Interviewer: Which surface of the target does this binder cover?

Designer: The target is NsrR, a bacterial nitrite-sensitive transcriptional repressor. The binder's second and third helices lie over one exposed helix, the edge of another, and neighbouring strands and loops. All structures and effects on binding here come from computation, not experiment.

Interviewer: The target sequence is: MYLTQHTDYGLRVLIYTAINDDALVNISTIAVTYGISKSHLMKVVTALVKGGFLHSVRGKGGGLRLAAPPDRINIGSVVRHLEPMQLVECMGENNECLITPSCRLTGILGGAMKSFFTYLDGFTLQDLLNKPTYDLLYEPRIPIAVQ

The 74-residue starting binder is: GARRELRRLARQLMRIARKLKKASGGEREKLKEEWLKKFLKFPDLLDDNGLDKDKEFEKMLDAFIDVMFEYKIA

Predicted starting complex, target first:
Amino acid sequence: MYLTQHTDYGLRVLIYTAINDDALVNISTIAVTYGISKSHLMKVVTALVKGGFLHSVRGKGGGLRLAAPPDRINIGSVVRHLEPMQLVECMGENNECLITPSCRLTGILGGAMKSFFTYLDGFTLQDLLNKPTYDLLYEPRIPIAVQ
Amino acid sequence: GARRELRRLARQLMRIARKLKKASGGEREKLKEEWLKKFLKFPDLLDDNGLDKDKEFEKMLDAFIDVMFEYKIA
């Protein structure tokens, strides 16, 4: 089992934006930091803004900020928003119940998917912000004072 | 080929951006939706053809980022 690239990039955007919350975050800076395609980041950012996880700020030099504090951004919610829900859809087709092994497999996989999201629902974006990640991704904005 | 299609998409995106400058209300919202729908074809076309780091298209992406934030398309 693996998350799509879209979901992976979305979580990375949220982590970067959370760590650099003292200024608006630029898509191009995120792209350079992670070595990720700008075009894919634009798709991911669009999805995150529509999902209510990010705010975009208008104008030249505009940028991104979190829509809520990191401890209020649920990881299960983010992943549900970004990840396709394919296996759950298979349960709708079980009304034809002509293939018993297929019905049991669908039920087992549905249970596993539910357990996966139940586990993720126990975490917030704040839980992903550890000291090594902060030290790697933070871009300090300390004015140089004449002293 | 792929470069020709990417350039065609880019021209369409910039044409819509020019219309956005003059648009308001419901017309503006329709143009934003059209722009986004066309833009979402760009990433896969770039990746499928190994062009995601090509200098010509990187410049185009910078222009698209400016349009996205200028009109709050995202």

Each candidate mutates the running best and is compared with it. Does L61H send binding up, down or flat?

Designer: Far down, by prediction. In the binder's third helix, L61 rests against the target's K38 and S39, whereas the histidine candidate cannot be placed reliably. A polar ring probably suits this spot less than an aliphatic chain.

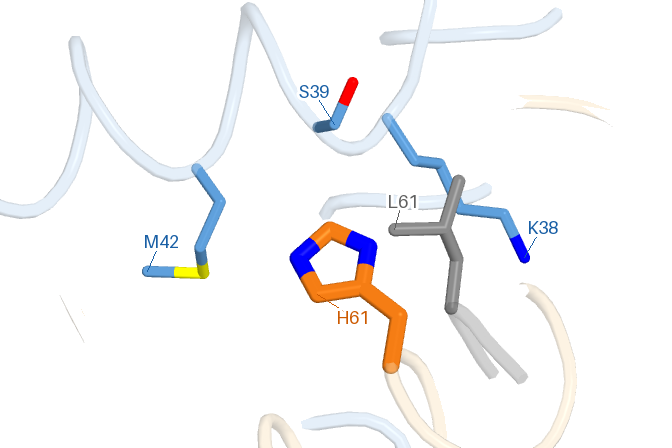
L61H beside target K38, S39 and M42, with the old side chain gray, the new one orange and target residues blue. Dashes in these pictures mark polar contacts in a single prediction; the text follows the consensus of the predictions, so the two can differ.

Interviewer: How would you characterise L36P?

Designer: Unfavourable: predicted binding suffers. L36, in the second helix, touches target T46, and proline keeps no stable contact. Binder F69 picks up target M42, but that apparently cannot offset the missing leucine and any strain proline puts on the helix.

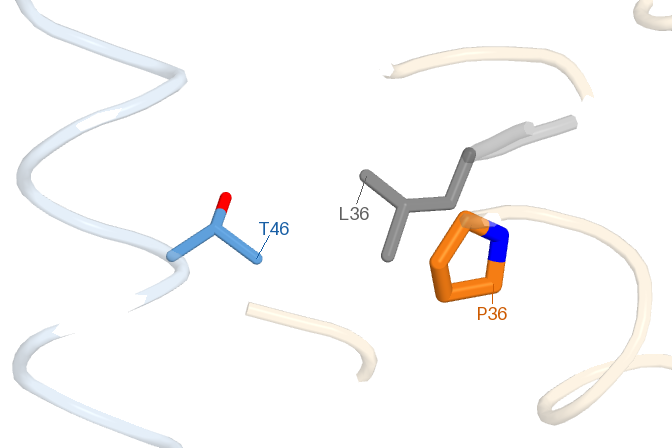
L36P near target T46.

Interviewer: With D44S, is binding increased, decreased or unchanged?

Designer: Decreased, in the model. D44, also in the second helix, only grazes target H40 and K43, and serine grazes just K43. Although binder D47 gains a hydrogen bond to target S39, removing a negative charge near the lysine may cost more.

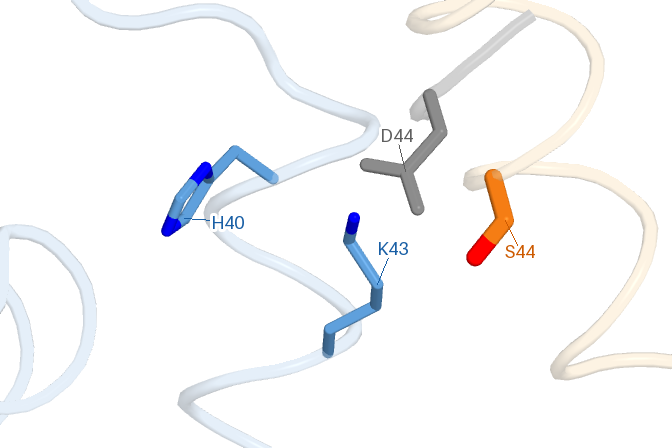
D44S with target H40 and K43.

Interviewer: Which way does binding go with W35R and F39W together?

Designer: Sharply down, as computed. In the second helix, W35 skims target M42, while F39 sits against target S39 and M42. The mutant has no dependable bound arrangement. Either the new charge or the larger ring could be responsible.

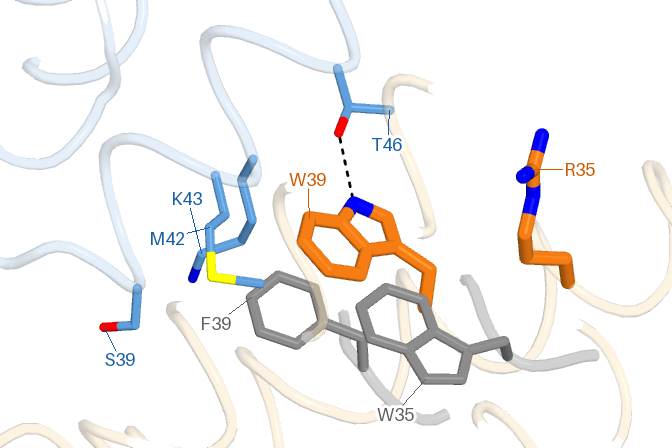
W35R and F39W near target S39, M42, K43 and T46.

Interviewer: What is the effect of P43A?

Designer: Favourable: predicted binding improves, making this the running best. Alanine keeps proline's contacts with target S39 and K43 but gives up H40. Nearby, binder L40 reaches target T46, binder L46 reaches target S39, and binder D47 hydrogen-bonds to target S37. Alanine restores a backbone NH, which plausibly lets the second helix settle better.

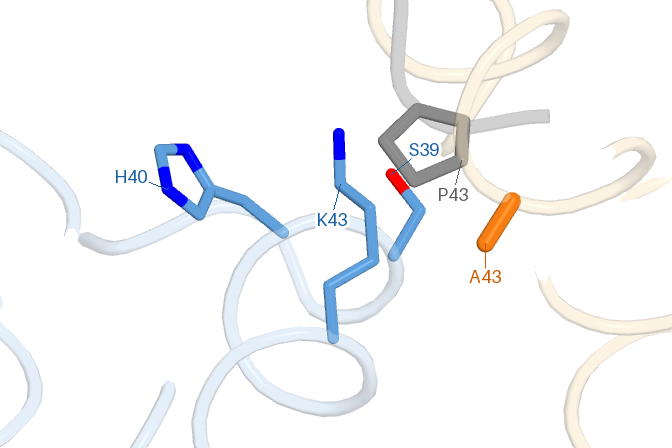
P43A with target S39, H40 and K43.

Interviewer: With P43A carried forward, how do you classify A74G?

Designer: Predicted binding is decreased. The binder's terminal alanine touches target T46, while glycine merely brushes V49 and K50. A hydrogen bond from binder D66 to the target's G61 backbone also disappears. Losing the methyl group probably leaves this end looser.

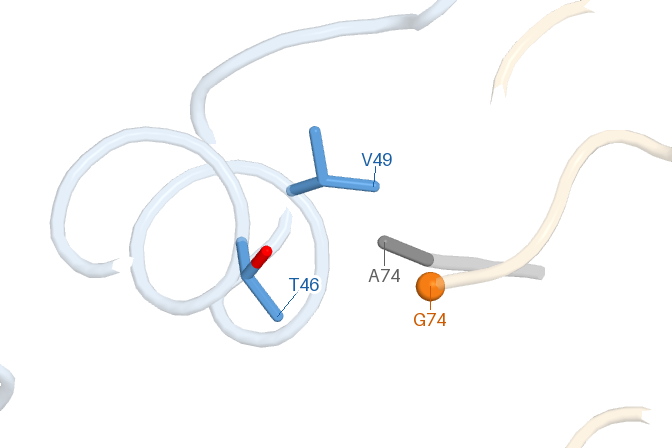
A74G near target T46 and V49.

Interviewer: Up, down or flat for I65T with F69W?

Designer: Well down, the prediction says. Both are in the third helix. Threonine keeps isoleucine's contact with target M42 but loses K38. Tryptophan retains phenylalanine's contacts with target I27, S56 and L64 but loses G62, and binder D66 loses its hydrogen bond. Added polarity or added bulk could explain the drop.

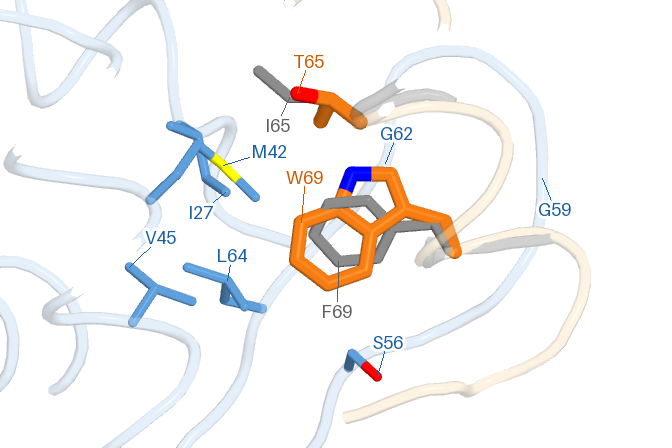
I65T and F69W among target I27, M42, S56, G62 and L64.

Interviewer: How would you describe F39V?

Designer: Neutral: modelled binding is essentially unaltered, so the running best stands. Valine touches target M42 just as phenylalanine does, suggesting that a ring is unnecessary. Binder L61 also reaches that methionine, and binder D47 bonds to target S39. The D66 hydrogen bond goes again, so its loss alone need not hurt.

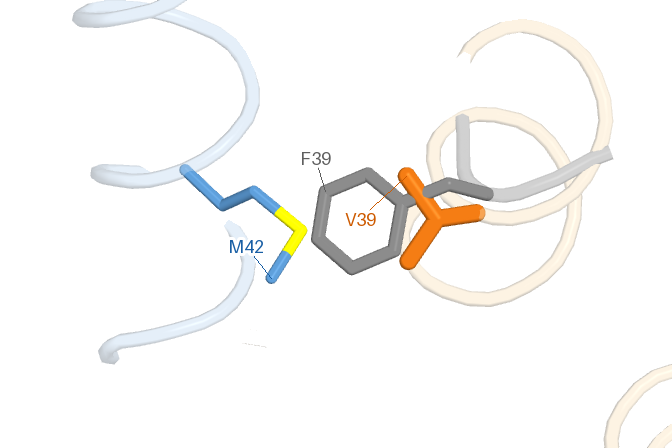
F39V beside target M42.

Interviewer: Where does D62V fall?

Designer: Binding is predicted to decrease. D62, in the third helix, forms a salt bridge with target K38. Valine hardly reaches the lysine, and binder I65 loses touch with it too. The charge pair probably helps hold this stretch in place.

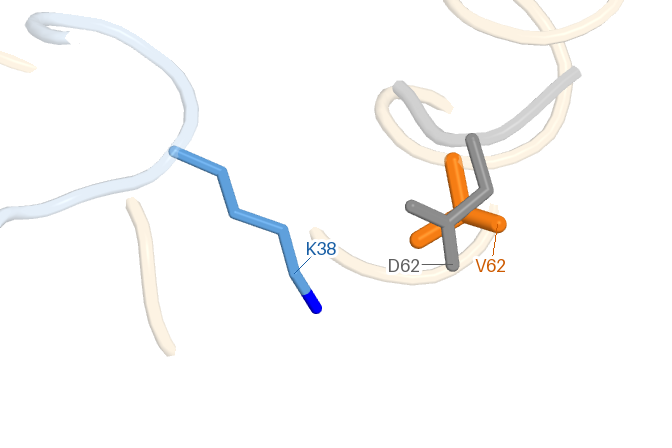
D62V beside target K38.

Interviewer: Does E70D move binding up or down, or leave it flat?

Designer: Flat, by prediction, and it is not kept. At the end of the third helix, E70 makes a hydrogen bond with target R58 through backbone atoms. The shorter aspartate only skims R58, and binder F69 slips off target I27. Neither loss appears costly here.

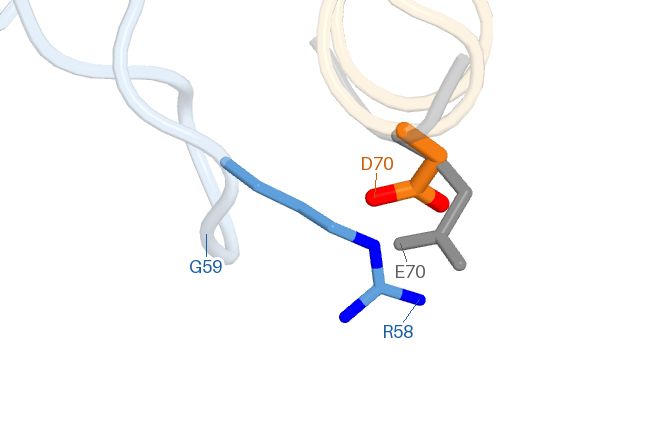
E70D near target R58 and G59.

Interviewer: Characterise I65Y combined with E70W.

Designer: Very unfavourable: computed binding suffers badly. Tyrosine trades target K38 for I27 and G61, hydrogen-bonding to their backbones while keeping M42. Tryptophan swaps the R58 bond for contact with target G59. Binder D47 gains a bond to target S39, but binder L40 leaves target T46, and binder A43 and L46 leave S39. Perhaps the added bulk levers the second helix away, though neither mutation can be singled out.

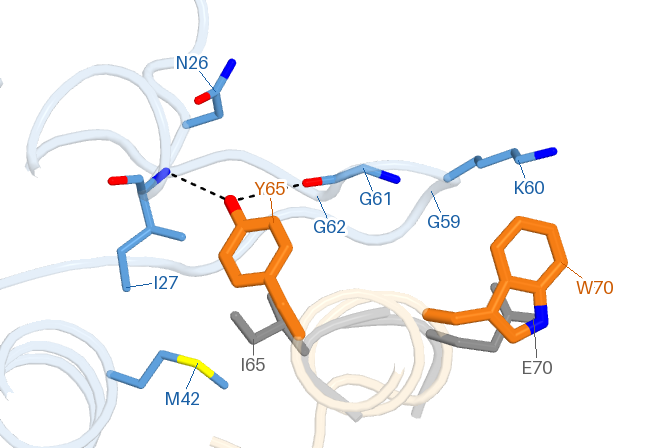
I65Y and E70W with target I27, M42, G59 and G61.

Interviewer: Is binding increased, decreased or unchanged by A74T?

Designer: About unchanged, in the model, so alanine stays. Threonine keeps target T46 and adds V49. Taken with glycine, this suggests that a small side chain is useful here and a little more bulk adds little.

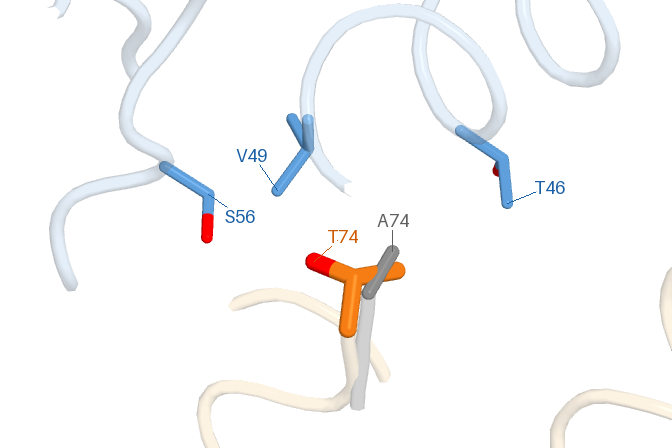
A74T with target T46, V49 and S56.

Interviewer: Which way does L61I take it?

Designer: Predicted binding stays flat, and leucine remains. Isoleucine covers the same target residues, K38 and S39. Elsewhere, binder D47 gains hydrogen bonds and F69 reaches target M42, while binder L40 and L46 lose contacts. Unlike histidine, isoleucine preserves the aliphatic character this position seems to want.

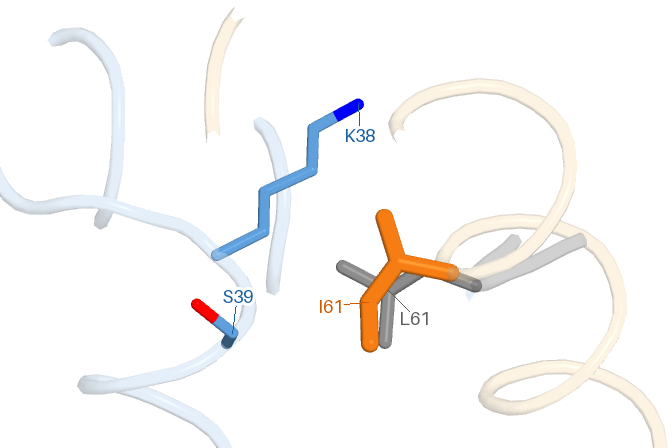
L61I against target K38 and S39.

Interviewer: What is the effect of D47L with I65V?

Designer: Strongly unfavourable for predicted binding. In the second helix, D47 hydrogen-bonds to target S37 and pairs with K43, while leucine simply leans on H40. Valine at binder position 65 keeps target M42 but loses K38. Binder L40, A43 and L46 shed contacts too. Losing the polar links is a plausible cause, but the smaller valine may contribute.

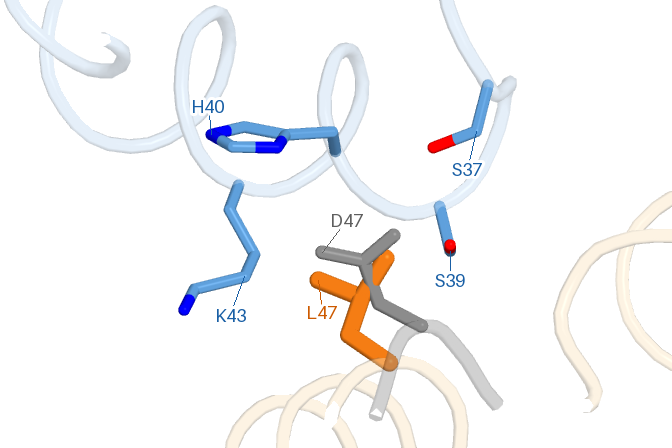
D47L with target S37, S39, H40 and K43.

Interviewer: How do you classify F69R?

Designer: Greatly decreased binding is predicted. F69 nestles against target I27, S56, G62 and L64. Arginine only brushes I27 and the strands and loop nearby, and binder D66 loses its bond. A charged, flexible chain seems ill suited to this largely nonpolar site.

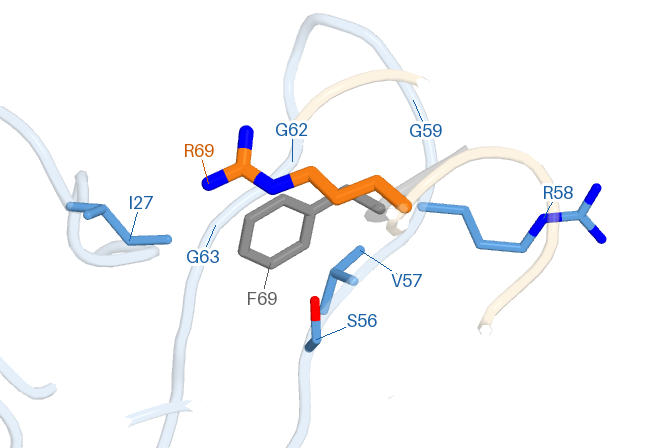
F69R near target I27, S56, R58, G62 and G63.

Interviewer: And F69M: up, down or flat?

Designer: Down, as modelled, though less than with arginine. Methionine holds target I27 and S56 but misses G62 and L64, and the D66 bond is again absent. Hydrophobicity alone appears insufficient, and phenylalanine's flat ring probably fits better.

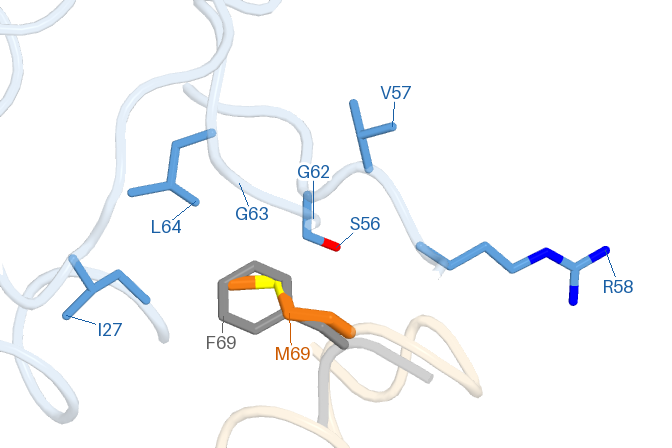
F69M with target I27, S56, G62 and L64.

Interviewer: How would you characterise D52P?

Designer: Favourable: predicted binding improves, and this becomes the running best. In the loop between the binder's second and third helices, aspartate hovers near target S37, K38 and S39, whereas proline settles on S37. Binder D47 gains hydrogen bonds to target S39 and the H40 backbone, although the D66 bond and binder A74's contact with target T46 are lost. Those D47 bonds also appear with the neutral L61I, so the benefit may lie in the new packing or a stiffer loop.

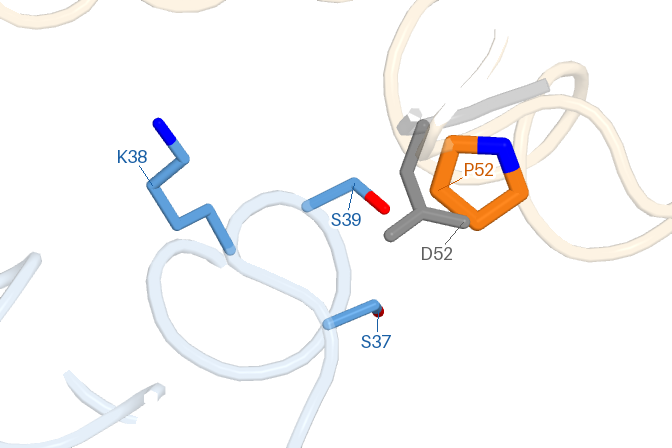
D52P with target S37, K38 and S39.

Interviewer: On top of P43A and D52P, do E58L and M68W together increase binding, decrease it or leave it unchanged?

Designer: They increase predicted binding, and both are kept. In the third helix, leucine gives up E58's salt bridge with target K38 and scarcely touches it. M68 contacts only target M42, but tryptophan spreads across M42, V45, T46, V49 and S56 and hydrogen-bonds to T46. Binder K72 also gains contact with target R58 and a bond to the S56 backbone. The broad ring is a tempting explanation, but neither mutation is tested alone.

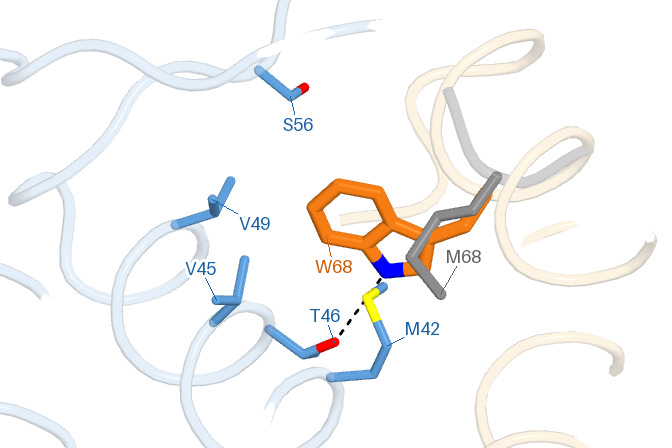
M68W with target M42, V45, T46, V49 and S56.

Interviewer: Which design is best overall?

Designer: The one carrying P43A, D52P, E58L and M68W. Its modelled interface is confident, and its predicted binding is far better than the starting binder's. Its sequence is: GARRELRRLARQLMRIARKLKKASGGEREKLKEEWLKKFLKFADLLDDNGLPKDKEFLKMLDAFIDVWFEYKIA

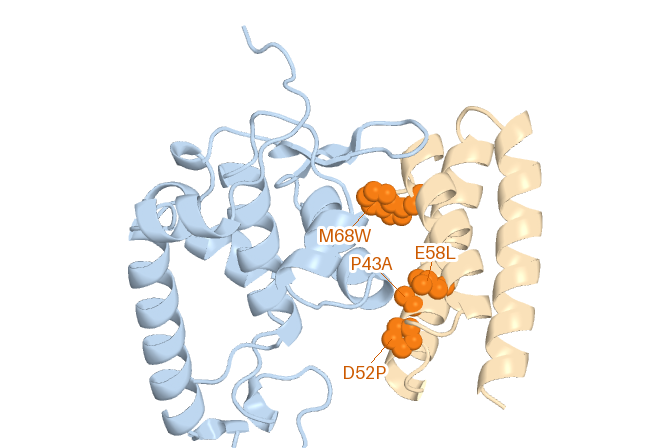
The final complex, with the target pale blue, the binder pale orange and side chains that differ from the start as orange spheres.

Interviewer: What does this target want from a binder?

Designer: The predictions favour nonpolar cover with acidic residues at the edges. Binder F69 suits the site around target I27 and L64, and aliphatic side chains suit binder positions 36 and 61. I65 and W68 cover target M42 and its surroundings, although the evidence for both comes from paired mutations. Position 39 accepts phenylalanine or valine, and position 74 alanine or threonine.

Among the acids, the models favour binder D62 facing target K38 and D44 near target K43. Binder D47 links target S37, S39, H40 and K43, though its own contribution is never isolated.

Proline is favoured in the binder's loop at 52, but disfavoured in its second helix at 36 and 43, where leucine and alanine respectively do better. The predictions also argue against histidine at 61, arginine or methionine at 69, glycine at 74, and stripping the charge from 44 or 62.